The target was shikimate kinase from Bacilli.

Target sequence: MRIQIIGGSGTGKSTLGKWIGQQEGIPWIDTDHYLWKDRTFTEKRSIAERYALYRSDIEQHRHYIVSGSVFSWNPDGFADRELLVFLRLNEDMRMERLIQREQARYPDFTGSNEFLDWCRTYLTATDPAMIGTLAEHRFQMEQSVSPIIQIDAALPTDVIYRHIKSAYETLSEA

Starting minibinder sequence: MNAKELIEKIKEIAKAEGIDDFVDFEKDDGKVIIYFTRKGFILQFVVNPNKDYDIDVVSKKIIQFFLLFYKRQKKAR

Modelled complex:
């Protein structure tokens, strides 16, 4: 089982990836873990360094659930992927989830910050190399040699998981 | 291979299998995108007609995938 999950921030792709990894007993890898040099979130790793760390982690496993994308770092990063999962969510609902999460995390939250401003550009960003945008997600889907399943992220996690499982089992029978 | 020929073949097989109402197509930069749409999910394949492949083989594989997945969804109930 080699599955990649993409979707905008607030679609729950990391929660889903962790859930599937636990249910299947396989490694879950979150590509957000490679972005920063340390836990302070003050300095990003170089693209070459991010990809080297990703490759080192993924090469040890015959099976994986990866939430996020390394495509803009190296388009070959998912060459052995069997299924691409794209989590869709109504933009108003996605932004409400993100606002609630920021408010819960930061007691002095004023209703907006730089992260939320970036998240609001999901649909309008045009650079297909910019991670976490619809432009980048669409570009990956257009270049995919594996089947794609798009799923409504408003569905319960167990329902989303059953759709993904069914798609994977259909591949195994084909 | 011709993108028009691929779409016409898939439409023919989908109609014969009774799923044509759920199958849609899009052309994008010389590629053909094939969709199977149901409530809550969309299955999608991307086919590049500039690649060496058999139109009958590709068409049948895609429709068979849709049919097998659809059958599995019914059993999960």
């Amino acid at each position: 089982m080699r599955i990649q999950i993409i979707g905008g921030s607030g679609t729950g792709k990391s929660t889903l990836g962790k859930w599937i990894g636990q249910q299947e007993g396989i490694p879950w890898i979150d590509t957000d873990h490679y972005l920063w040099k340390d836990r302070t979130f003050t300095e990003k790793r170089s693209i070459a360094e991010r990809y080297a760390l990703y490759r080192s982690d993924i090469e040890q496993h015959r099976h994986y659930i990866v939430s996020g994308s390394v495509f803009s770092w190296n388009p070959d990063g998912f060459a052995d992927r069997e299924l691409l999962v794209f989590l869709r969510l109504n933009e108003d609902m996605r932004m409400e989830r993100l606002i609630q999460r920021e408010q819960a995390r930061y007691p002095d939250f004023t209703g907006s910050n730089e992260f939320l401003d970036w998240c609001r550009t999901y649909l309008t960003a045009t650079d297909p190399a910019m991670i976490g945008t619809l432009a980048e997600h669409r570009f990956q889907m257009e270049q995919s040699v594996s089947p794609i399943i798009q799923i409504d992220a408003a569905l319960p996690t167990d329902v989303i998981y059953r759709h993904i499982k069914s798609a994977y089992e259909t591949l195994s029978e084909a | 291979m011709n993108a028009k020929e691929l779409i016409e073949k898939i439409k023919e097989i989908a109609k014969a299998e009774g799923i044509d109402d759920f199958v849609d197509f899009e052309k994008d930069d010389g590629k053909v995108i094939i969709y199977f749409t149901r409530k809550g999910f969309i299955l999608q394949f991307v086919v590049n007609p500039n690649k060496d492949y058999d139109i009958d083989v590709v068409s049948k594989k895609i429709i068979q995938f849709f049919l097998l997945f659809y059958k599995r969804q019914k059993k999960a109930r």

Every verdict on binding here, like every structure, was computed rather than measured.

The first candidate carried K31Y and I42Q. Binder K31, on strand 2, had hydrogen-bonded to target Q143 and the E142 backbone, while I42, on strand 3, paired backbones with target Q150 and packed against it. The variant was predicted to be strongly affinity-lowering. Y31 only grazed the target, Q42 kept just the backbone bond, and binder V46 came off target E142. Either mutation could have been costly, and the starting design remained the baseline.

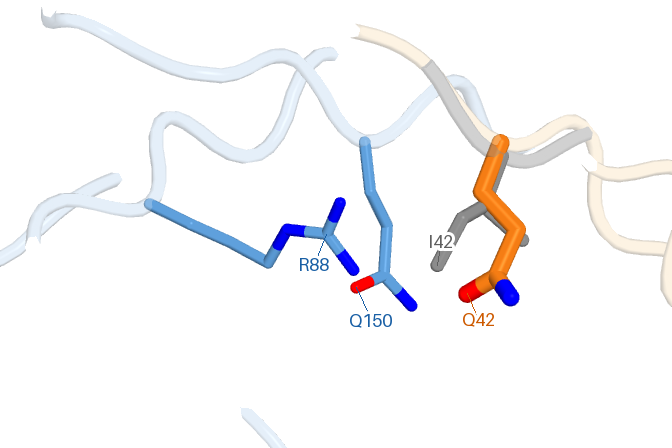
I42Q beside target R88 and Q150, with the old side chain gray, the new one orange and target residues blue. Dashes in these pictures mark polar contacts in a single prediction; a bond that most other predictions lack is treated as absent in the text.

Next came D28H, F45N, F65N and R72N. Binder D28 had sat near the like-charged target E142, and F45 against target P147. On helix 2, F65 covered target T170 and L171, and R72 formed salt bridges with target E169 and E173. Predicted binding after these mutations was greatly reduced. No reliable pose emerged, so I could only suspect that removing two aromatic rings and a charge stripped away too much.

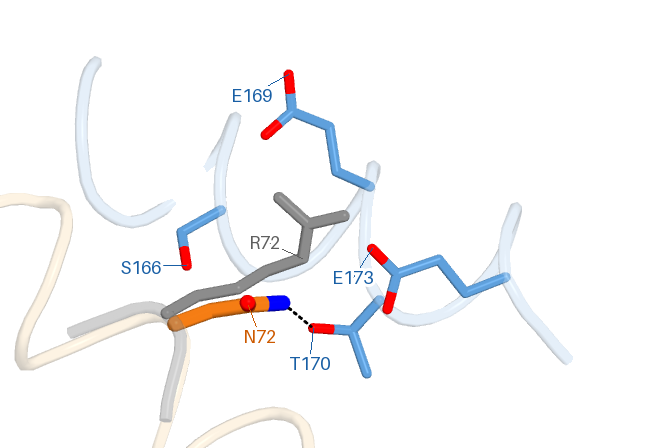
R72N with target S166, E169, T170 and E173.

The third candidate combined D28V, I42A, V46N and F69Y. Binder D28 and V46 had both faced target E142, I42 lay on target Q150, and F69 rested on target I149, S166 and A167. Applied together, the mutations yielded a tighter predicted binder, which became the baseline. V28 packed against target E142 without the charge repulsion, N46 hydrogen-bonded to the target backbone at M141, E142 and S144, and Y69 bonded to target H163. These gains plausibly outweighed the packing lost at A42, though none could be credited separately.

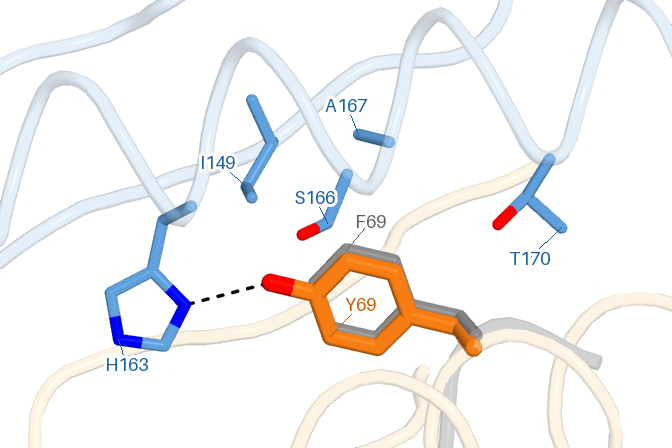
F69Y among target I149, H163, S166, A167 and T170.

On that baseline came F41Q, L68T, Y69I and Q73N. Binder F41 had packed against target I151 and H163, and L68 against target T170, while Y69 and Q73 both hydrogen-bonded to target H163. Modelled with the target, this variant seemed a far weaker binder. It found no dependable placement, perhaps because three of that histidine's partners changed at once.

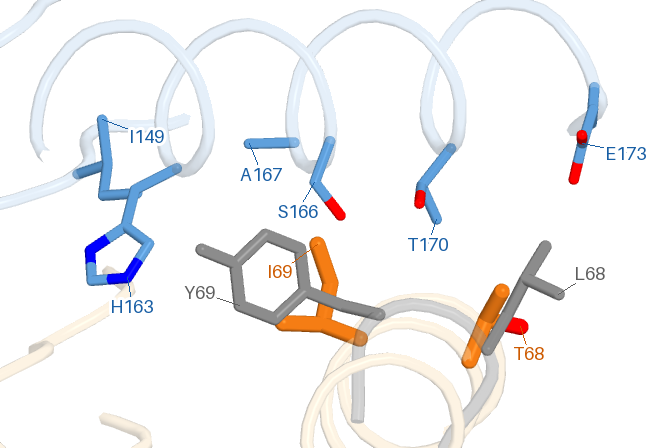
Y69I and L68T with target I149, H163, S166, A167, T170 and E173.

Another candidate made F41L, Q44R, F65V and Y69L. Binder Q44 had paired backbones with target I148 and hydrogen-bonded to target Q150, and the three rings lay along the target helix from H163 to L171. With these mutations, the binder was expected to bind worse. R44 reached target M141 but lost the Q150 bond, V65 kept only target L171, and L69 hardly made contact. The smaller side chains probably covered the helix less well.

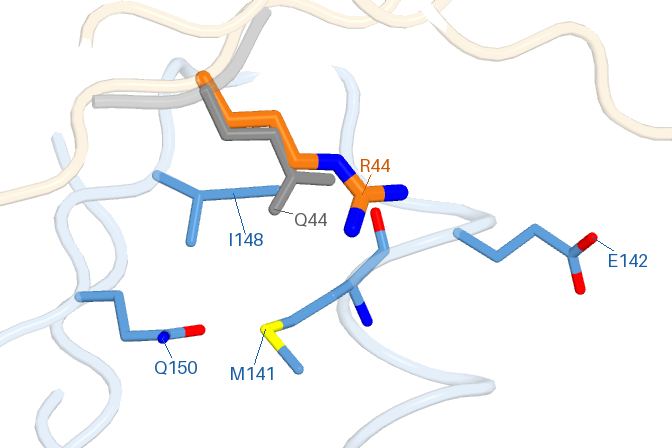
Q44R beside target M141, E142, I148 and Q150.

Q44F, F65N, Y69L and R72P followed. The old binder residues had engaged, respectively, target I148 and Q150, T170 and L171, H163 and its neighbours, and the acidic pair E169 and E173. The prediction classed this variant as sharply affinity-lowering. There was no trustworthy pose to inspect, but proline could have distorted helix 2 besides removing its salt bridges to the target.

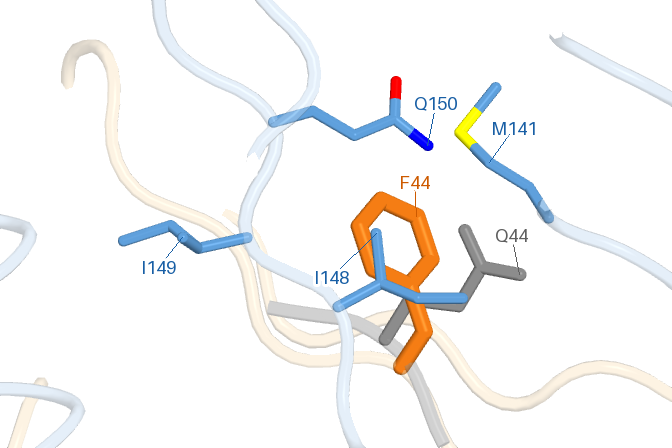
Q44F, laid onto the earlier design's pose, with target M141, I148, I149 and Q150.

The next candidate changed four aromatics through F41N, F45Y, F65S and Y69V. Binder F41 and Y69 had shared target H163, F45 touched target P147, and F65 lay over target T170 and L171. Computed binding after the changes fell steeply. The complex could not be placed with confidence; my guess was that trading three rings for small side chains left too little surface to bury.

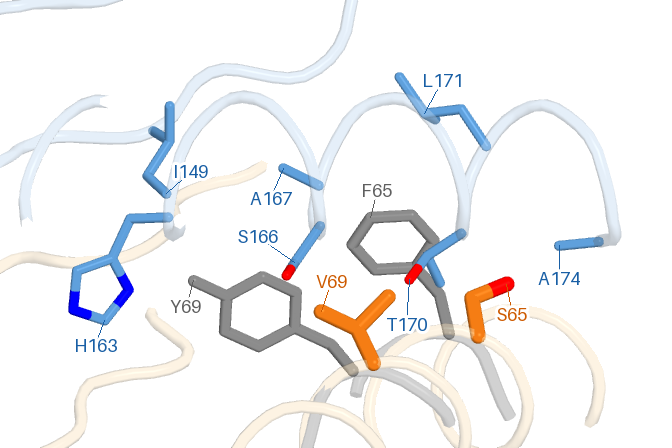
Y69V and F65S, laid onto the earlier design's pose, with target I149, H163, A167, T170 and L171.

Then came A42I and F65I. Binder A42 had offered target Q150 only a backbone bond, and F65 still covered target T170 and L171. This pair yielded a tighter binder in the model and was carried forward as the baseline. The restored I42 packed on target Q150 again, I65 met target L171 and A174, and binder F41 and F45 gained target L155 and L171, respectively, although a few other contacts slipped. Isoleucine suits a strand, so the reversion may have helped, but the two mutations were not tested apart.

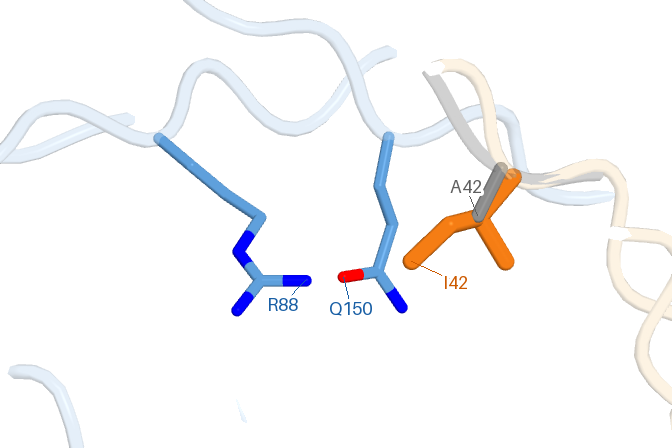
A42I beside target R88 and Q150.

F41S, I42L, Q44I and L68K were tried next. Binder F41 had nestled among target I151, L155 and H163, I42 and Q44 ran along target Q150 and I148, and L68 touched target T170 and E173. In the modelled complex, this appeared a much weaker binder. The strand pairing survived and S41 hydrogen-bonded to target H163, but the packing on target I151 and L155 disappeared, as did the side-chain bond to Q150. K68 scarcely reached the target. Lost hydrophobic burial seemed a likely contributor.

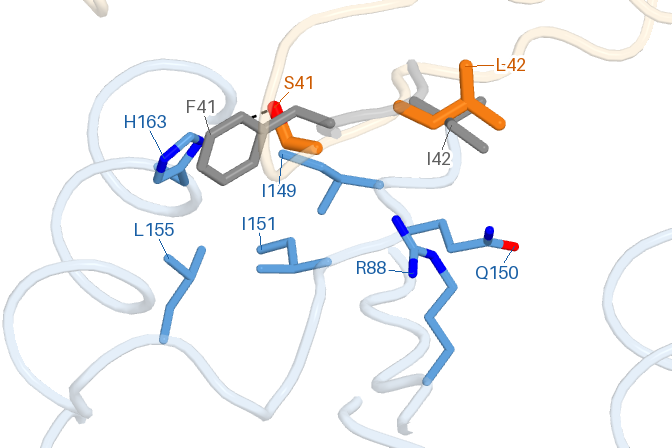
F41S and I42L with target R88, I149, Q150, I151, L155 and H163.

The following candidate bore V28R, I42Y, L43W and L68N. Binder V28 had leaned on target E142, I42 on target Q150 and L68 on target T170 and E173, whereas L43 merely brushed target I148. Once these were made, the binder was predicted to bind far worse. Yet R28 formed a salt bridge with target E142, Y42 reached target R88, and W43 packed broadly, including on target I149, A167 and L171. N68 nearly lost contact and binder Q44 lost its bond to target Q150, but the contacts did not readily explain so large a drop.

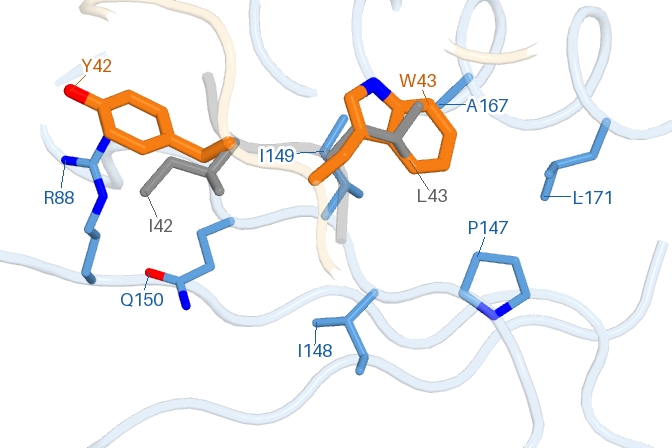
L43W and I42Y with target R88, P147, I149, Q150, A167 and L171.

G40A, I42D, Q44W and K61M came together. Binder G40 had skimmed target Q150 and D152, I42 and Q44 both engaged target Q150, and K61 hydrogen-bonded to the backbone of the target's terminal A174. The set was computed to be strongly affinity-lowering. A40 gained a backbone bond to target D152 and D42 a salt bridge to target R88. However, W44 lacked the bond to target Q150, M61 made no lasting contact, and binder Y69 lost its bond to target H163. The new polar contacts apparently could not compensate.

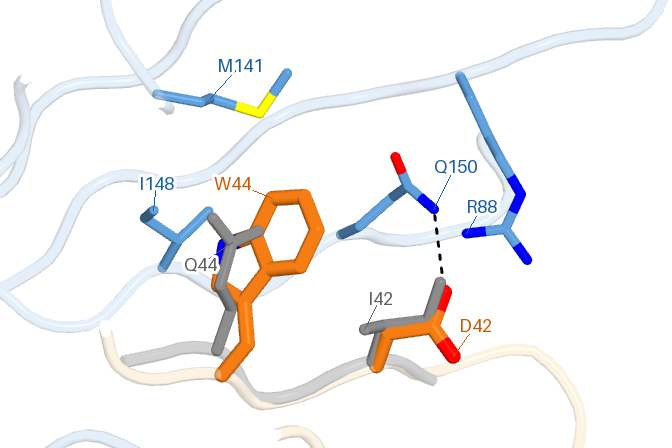
Q44W and I42D with target R88, M141, I148 and Q150.

Another candidate combined F41S, K61Y, Y69F and R72N. Binder F41 and Y69 had flanked target H163, K61 held target A174, and R72 bridged target E169 and E173. Predicted binding afterwards was much reduced. S41 again bonded to target H163 at the expense of packing, Y61 only leaned on target A174, and F69 lacked the hydroxyl for the histidine. N72 kept a bond to target T170 but neither salt bridge. Several losses probably added up.

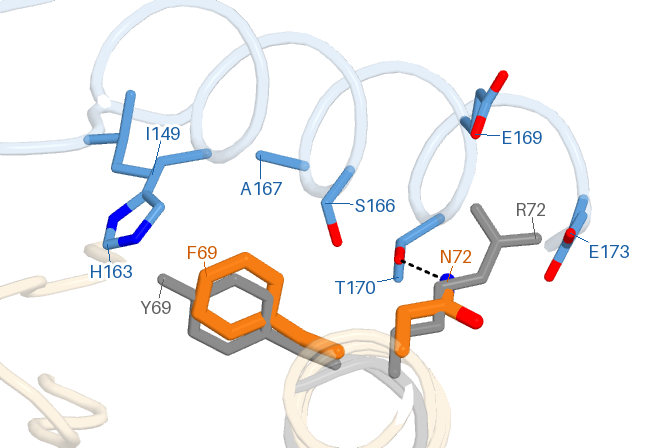
Y69F and R72N with target I149, H163, S166, E169, T170 and E173.

L43M and Q64K were next. Binder L43 had only grazed target I148, and Q64 had no consistent partner. These mutations yielded a binder predicted to be about equivalent to the baseline, which was retained. M43 reached target I149, A167 and L171, while K64 stayed unengaged. Binder Y69 came off target I149, so the methionine may simply have redistributed the packing.

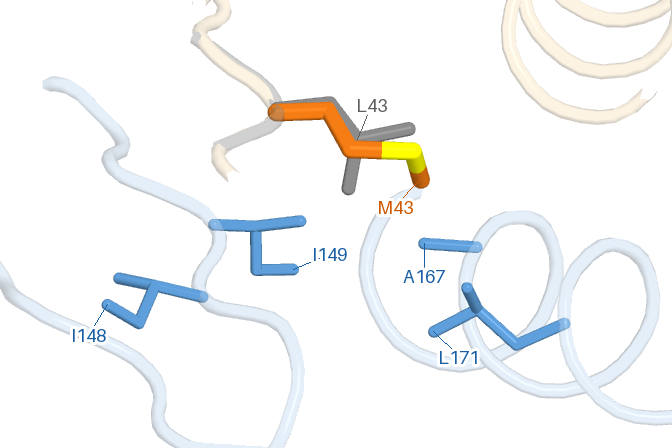
L43M among target I148, I149, A167 and L171.

K61V and L68Y both fell on helix 2, where binder K61 had held target A174 and L68 lay against target T170 and E173. Modelled in complex, the variant looked a far weaker binder. V61 lost steady contact, Y68 kept only target T170, and binder R72 gave up its bond to the target S166 backbone. Valine could not replace the lysine's hydrogen bond, and the bulky tyrosine may have disturbed the arginine one turn away.

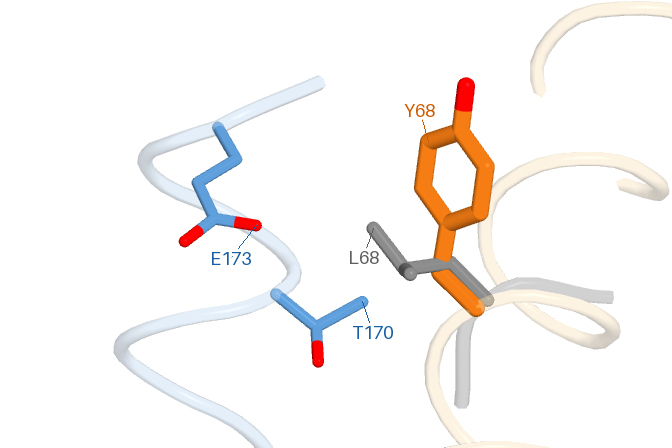
L68Y beside target T170 and E173.

Further along that helix came Q73L and A76E. Binder Q73 had rested on target H163, and A76 had no stable contact. With both made, the binder was expected to bind about equally well, and the baseline stood. L73 kept the histidine contact, while E76 hydrogen-bonded to target H163 and S166. Such bonds, if exposed, may barely repay the cost of displacing water.

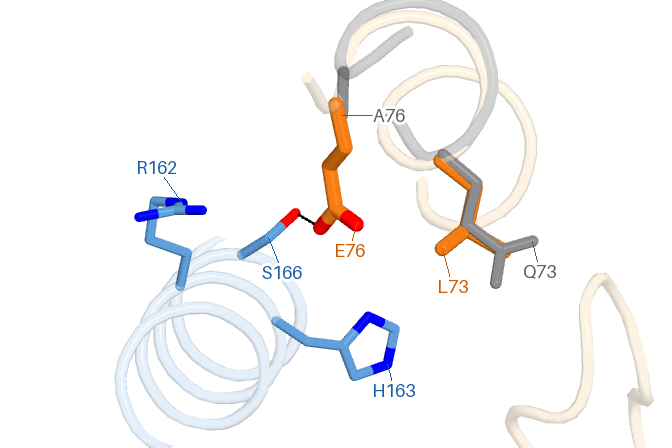
A76E and Q73L with target R162, H163 and S166.

F45I and N46Y altered neighbours on strand 3. Binder F45 had packed against target P147 and L171, and N46 bonded to the target backbone at M141, E142 and S144. This variant was predicted to lower affinity greatly. I45 made no sustained contact, and Y46 lay against target S144 and I148 while keeping only the M141 bond. Presumably isoleucine lacked the ring's reach, and tyrosine could not reproduce the small amide's bonding.

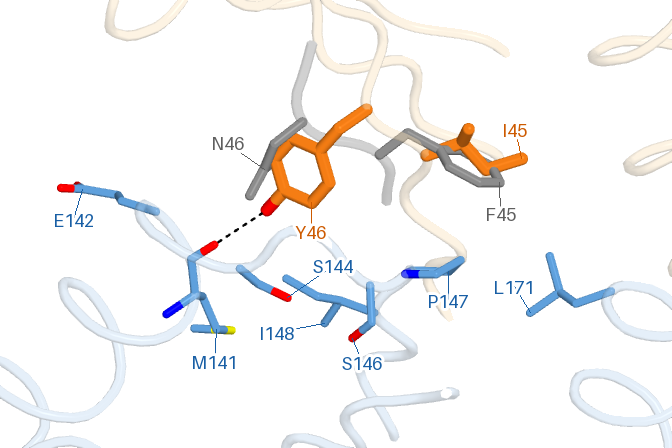
N46Y and F45I with target M141, E142, S144, P147, I148 and L171.

The best design overall was therefore the eighth candidate, which differed from the start by D28V, V46N, F65I and F69Y, with position 42 back at isoleucine. It was predicted to bind far better than the starting design, through a confidently modelled interface.

Final sequence: MNAKELIEKIKEIAKAEGIDDFVDFEKVDGKVIIYFTRKGFILQFNVNPNKDYDIDVVSKKIIQIFLLYYKRQKKAR

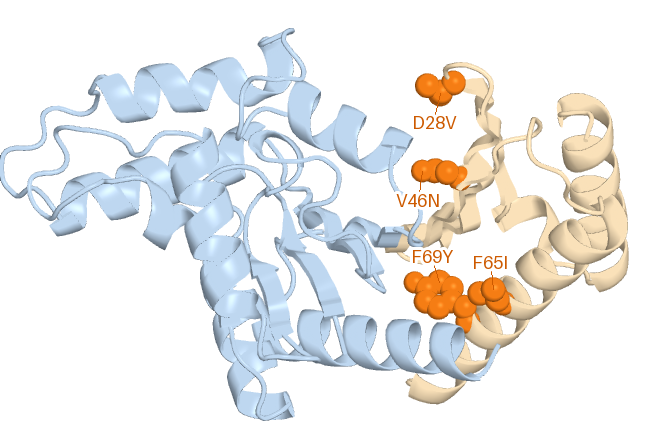
The whole final complex, with the target pale blue, the binder pale orange and side chains that differ from the start as orange spheres.

Taken together, the predictions favored a binder that paired strand 3 with target I148 and Q150 and laid helix 2 along the target's last helix. On the strand, they favored phenylalanines at 41 and 45 for hydrophobic packing, isoleucine at 42 and glutamine at 44 against target Q150, and asparagine at 46 for the target backbone. Nearby, an uncharged valine at 28 suited target E142. On the helix, the preferred set was lysine at 61 for target A174, aliphatic residues at 65 and 68, tyrosine at 69 for target H163, and arginine at 72 for target E169 and E173. Because mutations always came in groups, each preference remained an inference.

Binder positions 64, 73 and 76 tolerated the changes tried, as did 43 with methionine, without predicted gain. The predictions argued against combinations that put small polar residues at 41, 65 or 68, removed the ring at 69 or the charge at 61 or 72, or placed bulky aromatics at 42, 43, 44 or 46, even where those added contacts.